User: The target is a bacterial MobA-like NTP transferase domain-containing protein, possibly just one domain of it.

Its sequence is: MSLQSHIAAVILAAGESSRLGKPKQLIQFRGKTLVRRVVDAASEAGCRPILVVLGTERTSHLYSDGLPRVKGRHHEIELITSELKKTGATIVANSNWQCGIGTSIRTGVQHLLDTAPGVEATVLLACDQPFVDRAVLDGLMTLYHETLKPIVAASYAGTLGVPALFDRSLLPELLRLDDSAGAKSTILSNRDQVAEFPFPEGKVDIDTAEDWQRFCCSKE

The starting design is a 66-residue minibinder: DPDYREFLEFMVEKFGRANSEQNRELLARLRRAAEADPAVRAEWIRRFRADPGGASRDIMRRLLAQ

The predicted pose of the binder on its target:
Amino acid sequence: MSLQSHIAAVILAAGESSRLGKPKQLIQFRGKTLVRRVVDAASEAGCRPILVVLGTERTSHLYSDGLPRVKGRHHEIELITSELKKTGATIVANSNWQCGIGTSIRTGVQHLLDTAPGVEATVLLACDQPFVDRAVLDGLMTLYHETLKPIVAASYAGTLGVPALFDRSLLPELLRLDDSAGAKSTILSNRDQVAEFPFPEGKVDIDTAEDWQRFCCSKE
Amino acid sequence: DPDYREFLEFMVEKFGRANSEQNRELLARLRRAAEADPAVRAEWIRRFRADPGGASRDIMRRLLAQ
Repeated sequence: MSLQSHIAAVILAAGESSRLGKPKQLIQFRGKTLVRRVVDAASEAGCRPILVVLGTERTSHLYSDGLPRVKGRHHEIELITSELKKTGATIVANSNWQCGIGTSIRTGVQHLLDTAPGVEATVLLACDQPFVDRAVLDGLMTLYHETLKPIVAASYAGTLGVPALFDRSLLPELLRLDDSAGAKSTILSNRDQVAEFPFPEGKVDIDTAEDWQRFCCSKE
Repeated sequence: DPDYREFLEFMVEKFGRANSEQNRELLARLRRAAEADPAVRAEWIRRFRADPGGASRDIMRRLLAQ
């Protein structure tokens, strides 16, 4: 259909993996990296464009002893970029990612508005929720069209959160998020305009070495 | 009117799922309003061509608010 509207995906993948000792985005679950799984889910659900927000170094600077920084996130970003090379996803760099998740949301949403201003809505996704798949994203989109509400948010663990869909009318509010604020802040501020999508597995994320052992290292 | 047919078909495809009685009622009201008032129909088609995703939802949301 030549007049079909588009729903974008903004994947928040800037987080540091110090608790896991390796890049979280590249941890495998059921044969795919976490970042590839969420990109594939978005692609299968028909999201366009698909943006992946990665954390980058701001600039090189000297350590306190005057020596240059030898290595940082640059190698990690190269590995993640290579993982996504064959996908249709666009990498968006956030050099302010350490200031908080709100910087990543603003960076992704700003890039979306700059490059695809005609999108109807976007889904915000984390890369560390391994049970997010096409069916979950299809469910969000179905509720979006059926309820006519501008926000559809996943419901789990007694709260609302990502994955969440935001109508384009809410994108300016996302651009005004404080550095430390997340998508939940916007969802709860607009509670009367939210359709809830039950997703109990949404409480599961890969955040610690114990989570990695429990969910990712099992032998088949 | 092929322009109106295209607009109506898009609205039915996007919002007319079998499980949404609200949307079916709104689409019936949309059809009645567009057929009763050619100026409304023309304005909706003009907006639709400029911004299919945004205009289609805005039209439905305004009908819901009535």

Where is the site?

Reply: It spans the target's N-terminal loop around Leu3, a helical stretch from Tyr144 to Thr147, and Leu148 in the following loop, along with charged Glu120, Asp167 and Arg168. All structures and binding outcomes here are computed predictions, not measurements. Each candidate is made from and compared with the baseline, the best design so far.

User: Does Phe15→Tyr + Arg57→Ile loosen the binder's hold on the target?

Reply: No, the predicted hold becomes far firmer, and this candidate becomes the baseline. Tyr15, in the first helix, keeps phenylalanine's contact with target Leu148 and adds His145. Ile57, in the fourth helix, gives up arginine's hydrogen bonds, its contact with target Glu120 and its salt bridge to Asp167, but still rests against Tyr144 and Leu148.

Binder Arg61 takes over that salt bridge and packs against target Leu148, while binder Lys14 gains a hydrogen bond to target Ser5. Better enclosure of the greasy leucine may explain the gain, though neither mutation can be credited alone.

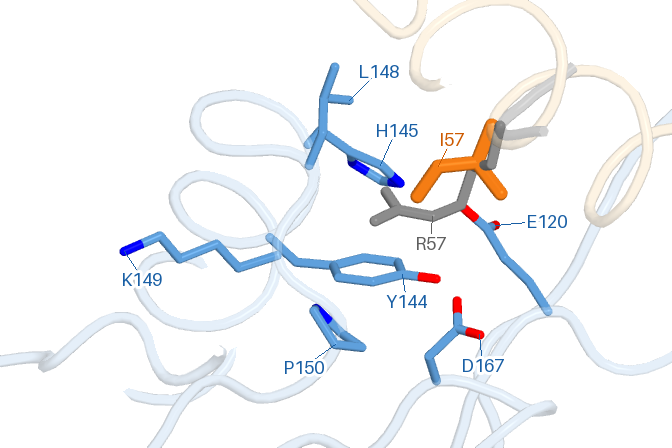
Arg57→Ile near target Tyr144, Leu148 and Asp167, with the old side chain gray, the new one orange and target residues blue. Throughout, dashed lines are the polar contacts of just the one model drawn; some don't hold up in repeat predictions, and the text doesn't count them.

User: Describe how Lys14→Asp + Asn19→Tyr binds compared with the baseline.

Reply: It is predicted to bind far more weakly, with no reliable placement on the target. Binder Lys14 engages target Ser5, Glu120 and His145, whereas loop residue Asn19 only grazes target Glu146. A short, negative aspartate probably turns attraction to Glu120 into repulsion, although the tyrosine may contribute.

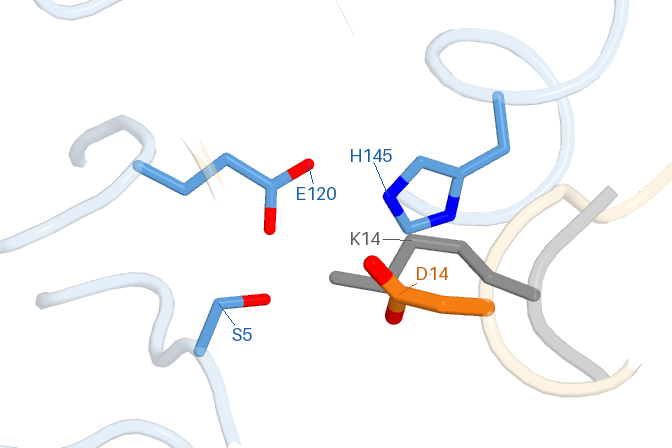
Lys14→Asp overlaid on the baseline pose, beside target Ser5, Glu120 and His145.

User: Comment on whether Tyr15→Phe + Asn19→Asp favours or disfavours binding.

Reply: It disfavours predicted binding, so the baseline stays. The contacts don't explain why: Phe15 still lies against target His145 and Leu148, and Asp19 still just brushes target Glu146. Either the missing hydroxyl or a new negative charge near that glutamate could be responsible.

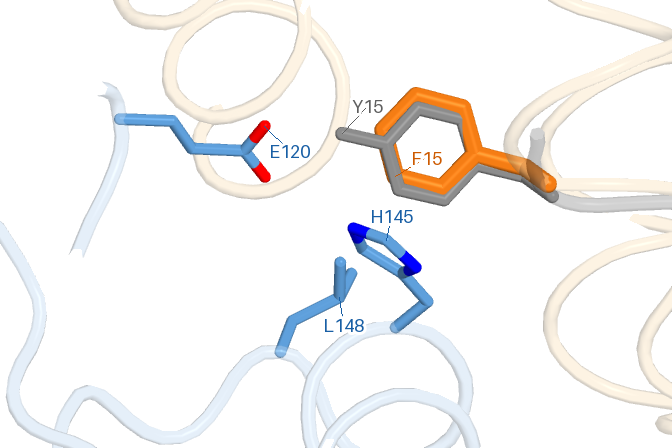
Tyr15→Phe beside target Glu120, His145 and Leu148.

User: Rate Arg49→Phe + Gly53→Leu + Arg61→Ile as a modification.

Reply: Very harmful, most likely, with no convincing complex predicted. In the baseline, Arg49 leans on target Leu3, Gly53 skims target Ser5 and Glu120, and Arg61 bonds to target Asp167 and the Leu148 backbone. Isoleucine's side chain can make neither polar link, which is one plausible cause among three simultaneous changes.

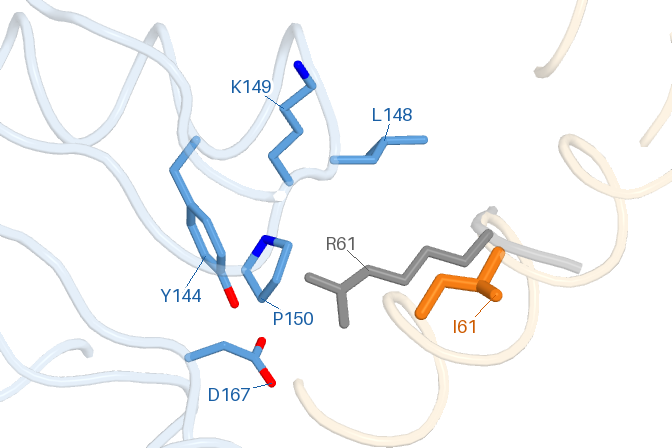
Arg61→Ile overlaid on the baseline pose, near target Leu148, Lys149 and Asp167.

User: Would the binder bind better or worse after Tyr15→Ile + Ala18→Ser?

Reply: Far worse, according to the prediction, which finds no dependable arrangement. Tyr15 spans target His145 and Leu148, and Ala18, in the following loop, sits against target Glu146. Branched isoleucine may be unable to cover what a flat ring covers, while serine makes a small nonpolar contact polar.

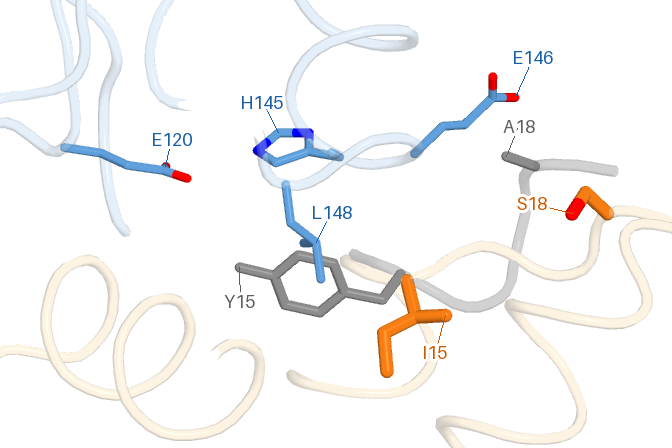
Tyr15→Ile + Ala18→Ser overlaid on the baseline pose, by target His145, Glu146 and Leu148.

User: Characterise the binding outcome of Asp51→Glu + Gly53→Asn.

Reply: Impaired binding is predicted. Glu51 preserves the salt bridge to target Arg168, and Asn53 meets target His6 and Glu120, where glycine made little contact. Binder Glu13 and Gln22 gain contacts too. However, binder Lys14 loses its bond to target Ser5, and binder Phe48 and Ile57 leave target Leu3 and Leu148, respectively. The larger side chains may shift the binder unfavourably.

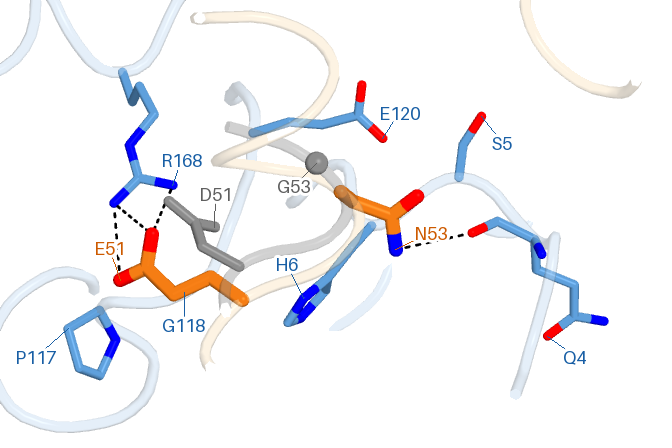
Asp51→Glu + Gly53→Asn near target His6, Glu120 and Arg168.

User: Does Pro2→Glu + Lys14→Arg + Gly53→Trp reduce the binder's hold?

Reply: Yes, the modelled hold is reduced. Binder position 2 makes no lasting contact either way. Arg14 keeps the salt bridge to target Glu120 and hydrogen-bonds to His145 instead of Ser5. Trp53 lies against target His6 and Glu120, and binder Phe48 again parts from target Leu3. The resemblance to Asn53 suggests that filling this space disturbs the fit, though neither mutation is tested alone.

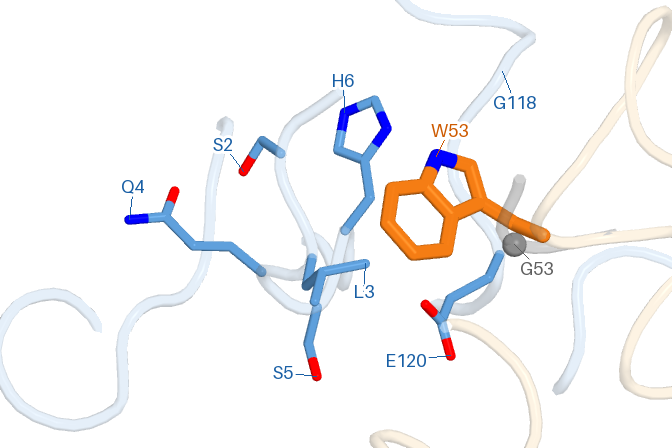
Gly53→Trp near target Ser5, His6 and Glu120.

User: Describe how Phe10→Met + Lys14→Tyr + Ser20→His compares with the baseline.

Reply: Its predicted binding is much weaker, and its position on the target is uncertain. Phe10, in the first helix, covers target Leu3 and Gln4, while Ser20 only grazes target Glu146. Methionine removes the ring, and neutral tyrosine cannot reproduce Lys14's salt bridge to target Glu120. Either loss could matter.

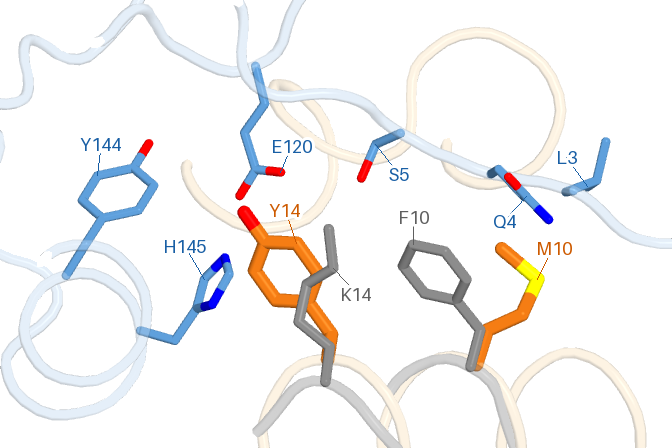
Phe10→Met + Lys14→Tyr overlaid on the baseline pose, by target Leu3, Gln4 and Glu120.

User: Does Lys14→Glu + Tyr15→Ile + Ala18→His favour or disfavour binding?

Reply: It strongly disfavours computed binding, leaving no trustworthy complex. Glutamate would face target Glu120 with a like charge, isoleucine removes the ring over target His145 and Leu148, and histidine may crowd target Glu146 where alanine fits. This agrees with earlier candidates changing positions 14 and 15, without separating their effects.

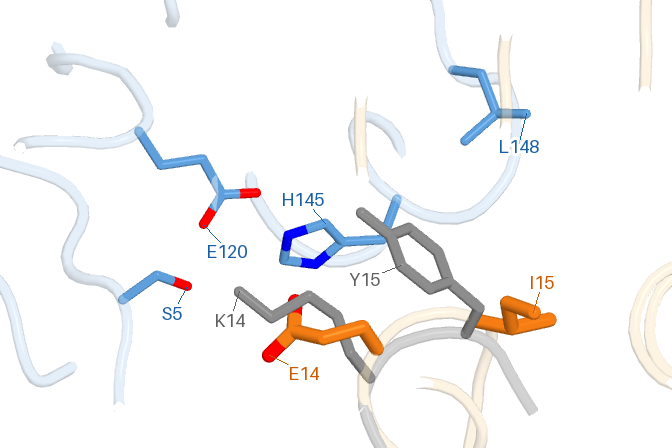
Lys14→Glu + Tyr15→Ile overlaid on the baseline pose, near target Glu120, His145 and Leu148.

User: Rate Pro52→Ala + Gly54→Tyr for binding.

Reply: Most likely very harmful, as no clear binding position is predicted. At the start of the binder's fourth helix, Pro52 rests on target Leu3 and Gly54 lies just within reach of target Arg168. Losing proline's rigidity could loosen this corner, and tyrosine may not fit in glycine's space.

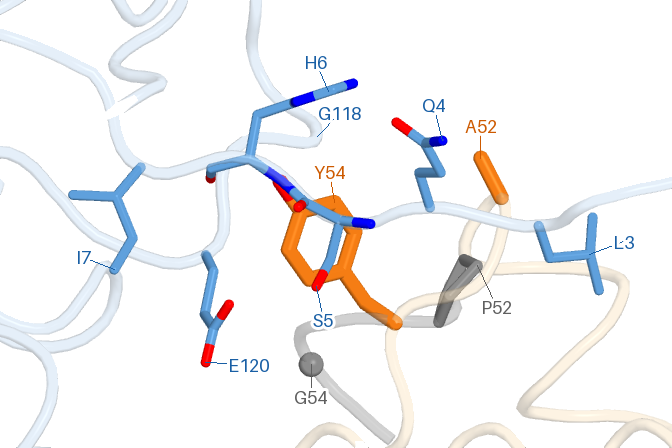
Pro52→Ala + Gly54→Tyr overlaid on the baseline pose, by target Leu3, Gln4 and Glu120.

User: Would binding be better or worse after Asn19→Met + Arg61→Gln?

Reply: Much worse, apparently, and the predicted placement is unreliable. Asn19 has only a glancing contact with target Glu146, so suspicion falls on losing Arg61. Glutamine can donate hydrogen bonds, but it is shorter and has no charge to pair with target Asp167.

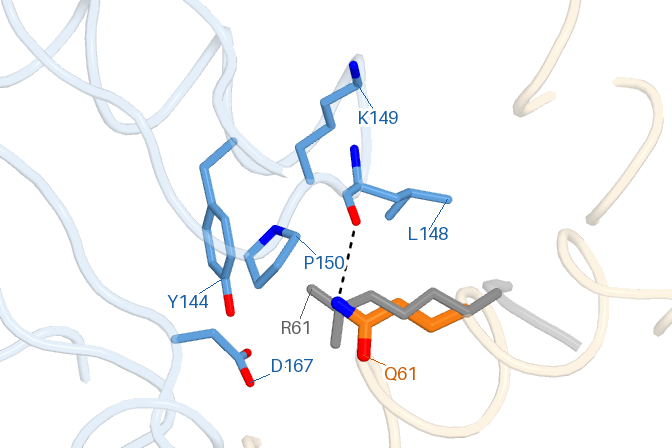
Arg61→Gln near target Tyr144, Leu148 and Asp167.

User: Characterise the outcome of Gln22→Leu + Phe48→Leu.

Reply: Improved binding is predicted, and both mutations enter the baseline. In the second helix, Gln22 brushes target Glu146, Thr147 and Leu148, while Leu22 brushes only Glu146. In the third, Leu48 keeps phenylalanine's contact with target Leu3. Binder Pro52 also gains packing against target Gln4. A smaller residue at 48 may let the target's N-terminal loop settle better, but these modest changes leave the cause open.

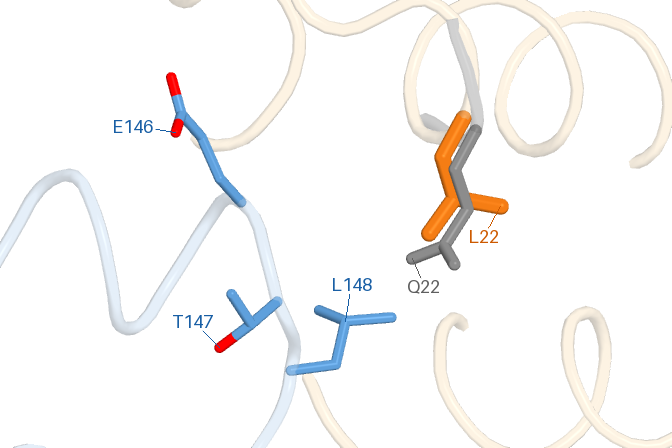
Gln22→Leu beside target Glu146, Thr147 and Leu148.

User: Does Asn23→Arg + Asp51→Trp + Arg61→Ile weaken the hold?

Reply: Yes, the expected hold is greatly reduced, with no credible docking. Three polar links are disturbed together: Asn23 to the target's His145 backbone, Asp51 to target Arg168, and Arg61 to target Asp167. The hydrophobic replacements cannot form salt bridges, and arginine may be too long to substitute for asparagine.

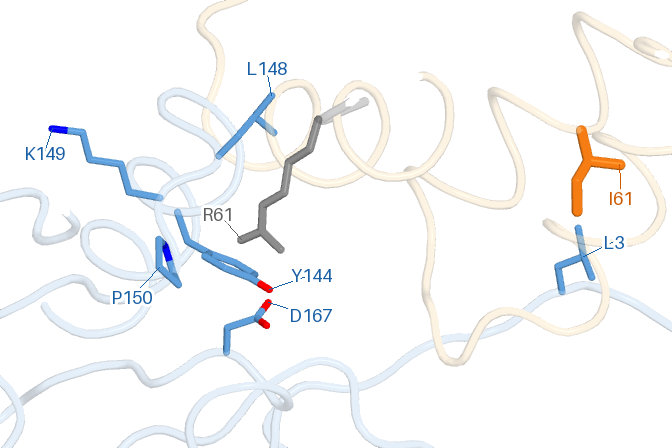
Arg61→Ile overlaid on the baseline pose, beside target Tyr144, Leu148 and Asp167.

User: Describe how Phe10→Leu + Leu26→Phe binds relative to the baseline.

Reply: Far more weakly in the prediction, with no well-defined complex. Leucine may cover target Leu3 and Gln4 less fully than Phe10 does, as may the earlier methionine. Binder Leu26 scarcely reaches target Leu148, but a ring there could upset packing between the binder's own helices.

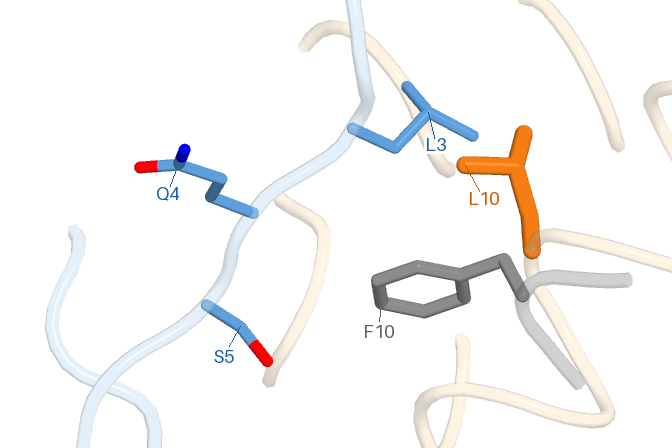
Phe10→Leu overlaid on the baseline pose, near target Leu3, Gln4 and Ser5.

User: Comment on whether Leu22→Gln + Leu48→Ala + Arg62→Glu favours or disfavours binding.

Reply: It favours predicted binding and becomes the baseline. Restored Gln22 hydrogen-bonds to the backbone of target Glu146, a residue that leucine only grazed. Ala48 nearly loses touch with target Leu3 and binder Arg49 stops packing there, but binder Glu6 gains a hydrogen bond to that leucine's backbone. Binder Lys14 adds packing against target Glu120, while position 62 has no stable contact before or after. Less bulk at 48 may let the target's loop reseat, though no mutation is isolated.

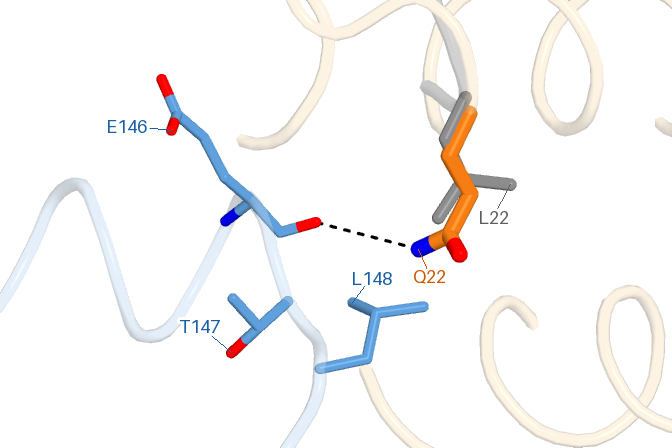
Leu22→Gln beside target Glu146, Thr147 and Leu148.

User: Which design is best overall, and what does this target want?

Reply: This latest baseline is best, with predicted binding far better than the start and a confidently modelled interface. It carries Phe15→Tyr + Phe48→Ala + Arg57→Ile + Arg62→Glu.

Its sequence is: DPDYREFLEFMVEKYGRANSEQNRELLARLRRAAEADPAVRAEWIRRARADPGGASIDIMRELLAQ

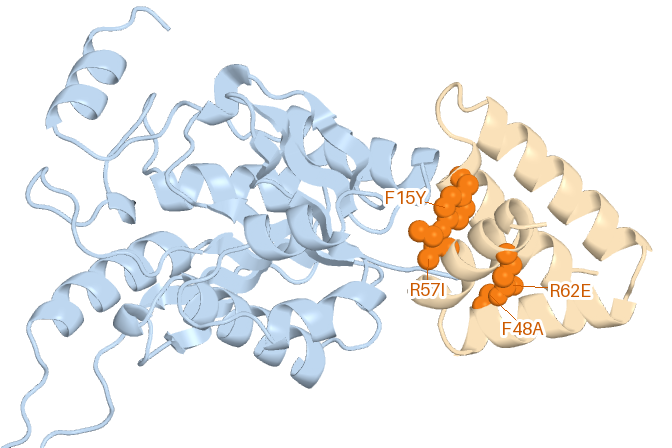
The whole final complex, with the target pale blue, the binder pale orange and side chains that differ from the start as orange spheres.

The predictions favour hydrophobic cover for two target leucines: aromatic Phe10 over Leu3, and Tyr15, Ile57 and Met60 around Leu148. They also favour complementary charges, with binder Lys14, Asp51 and Arg61 facing target Glu120, Arg168 and Asp167, respectively. Polar side chains at binder positions 6, 22, 23 and 61 add hydrogen bonds to the target's backbone, and position 48 can be small.

Candidates fare worse when they put an acid at binder position 14, remove the ring at 10 or 15, lose the charge at 61, or enlarge Gly53 or Gly54. Because the mutations come in groups, each of these preferences remains an inference.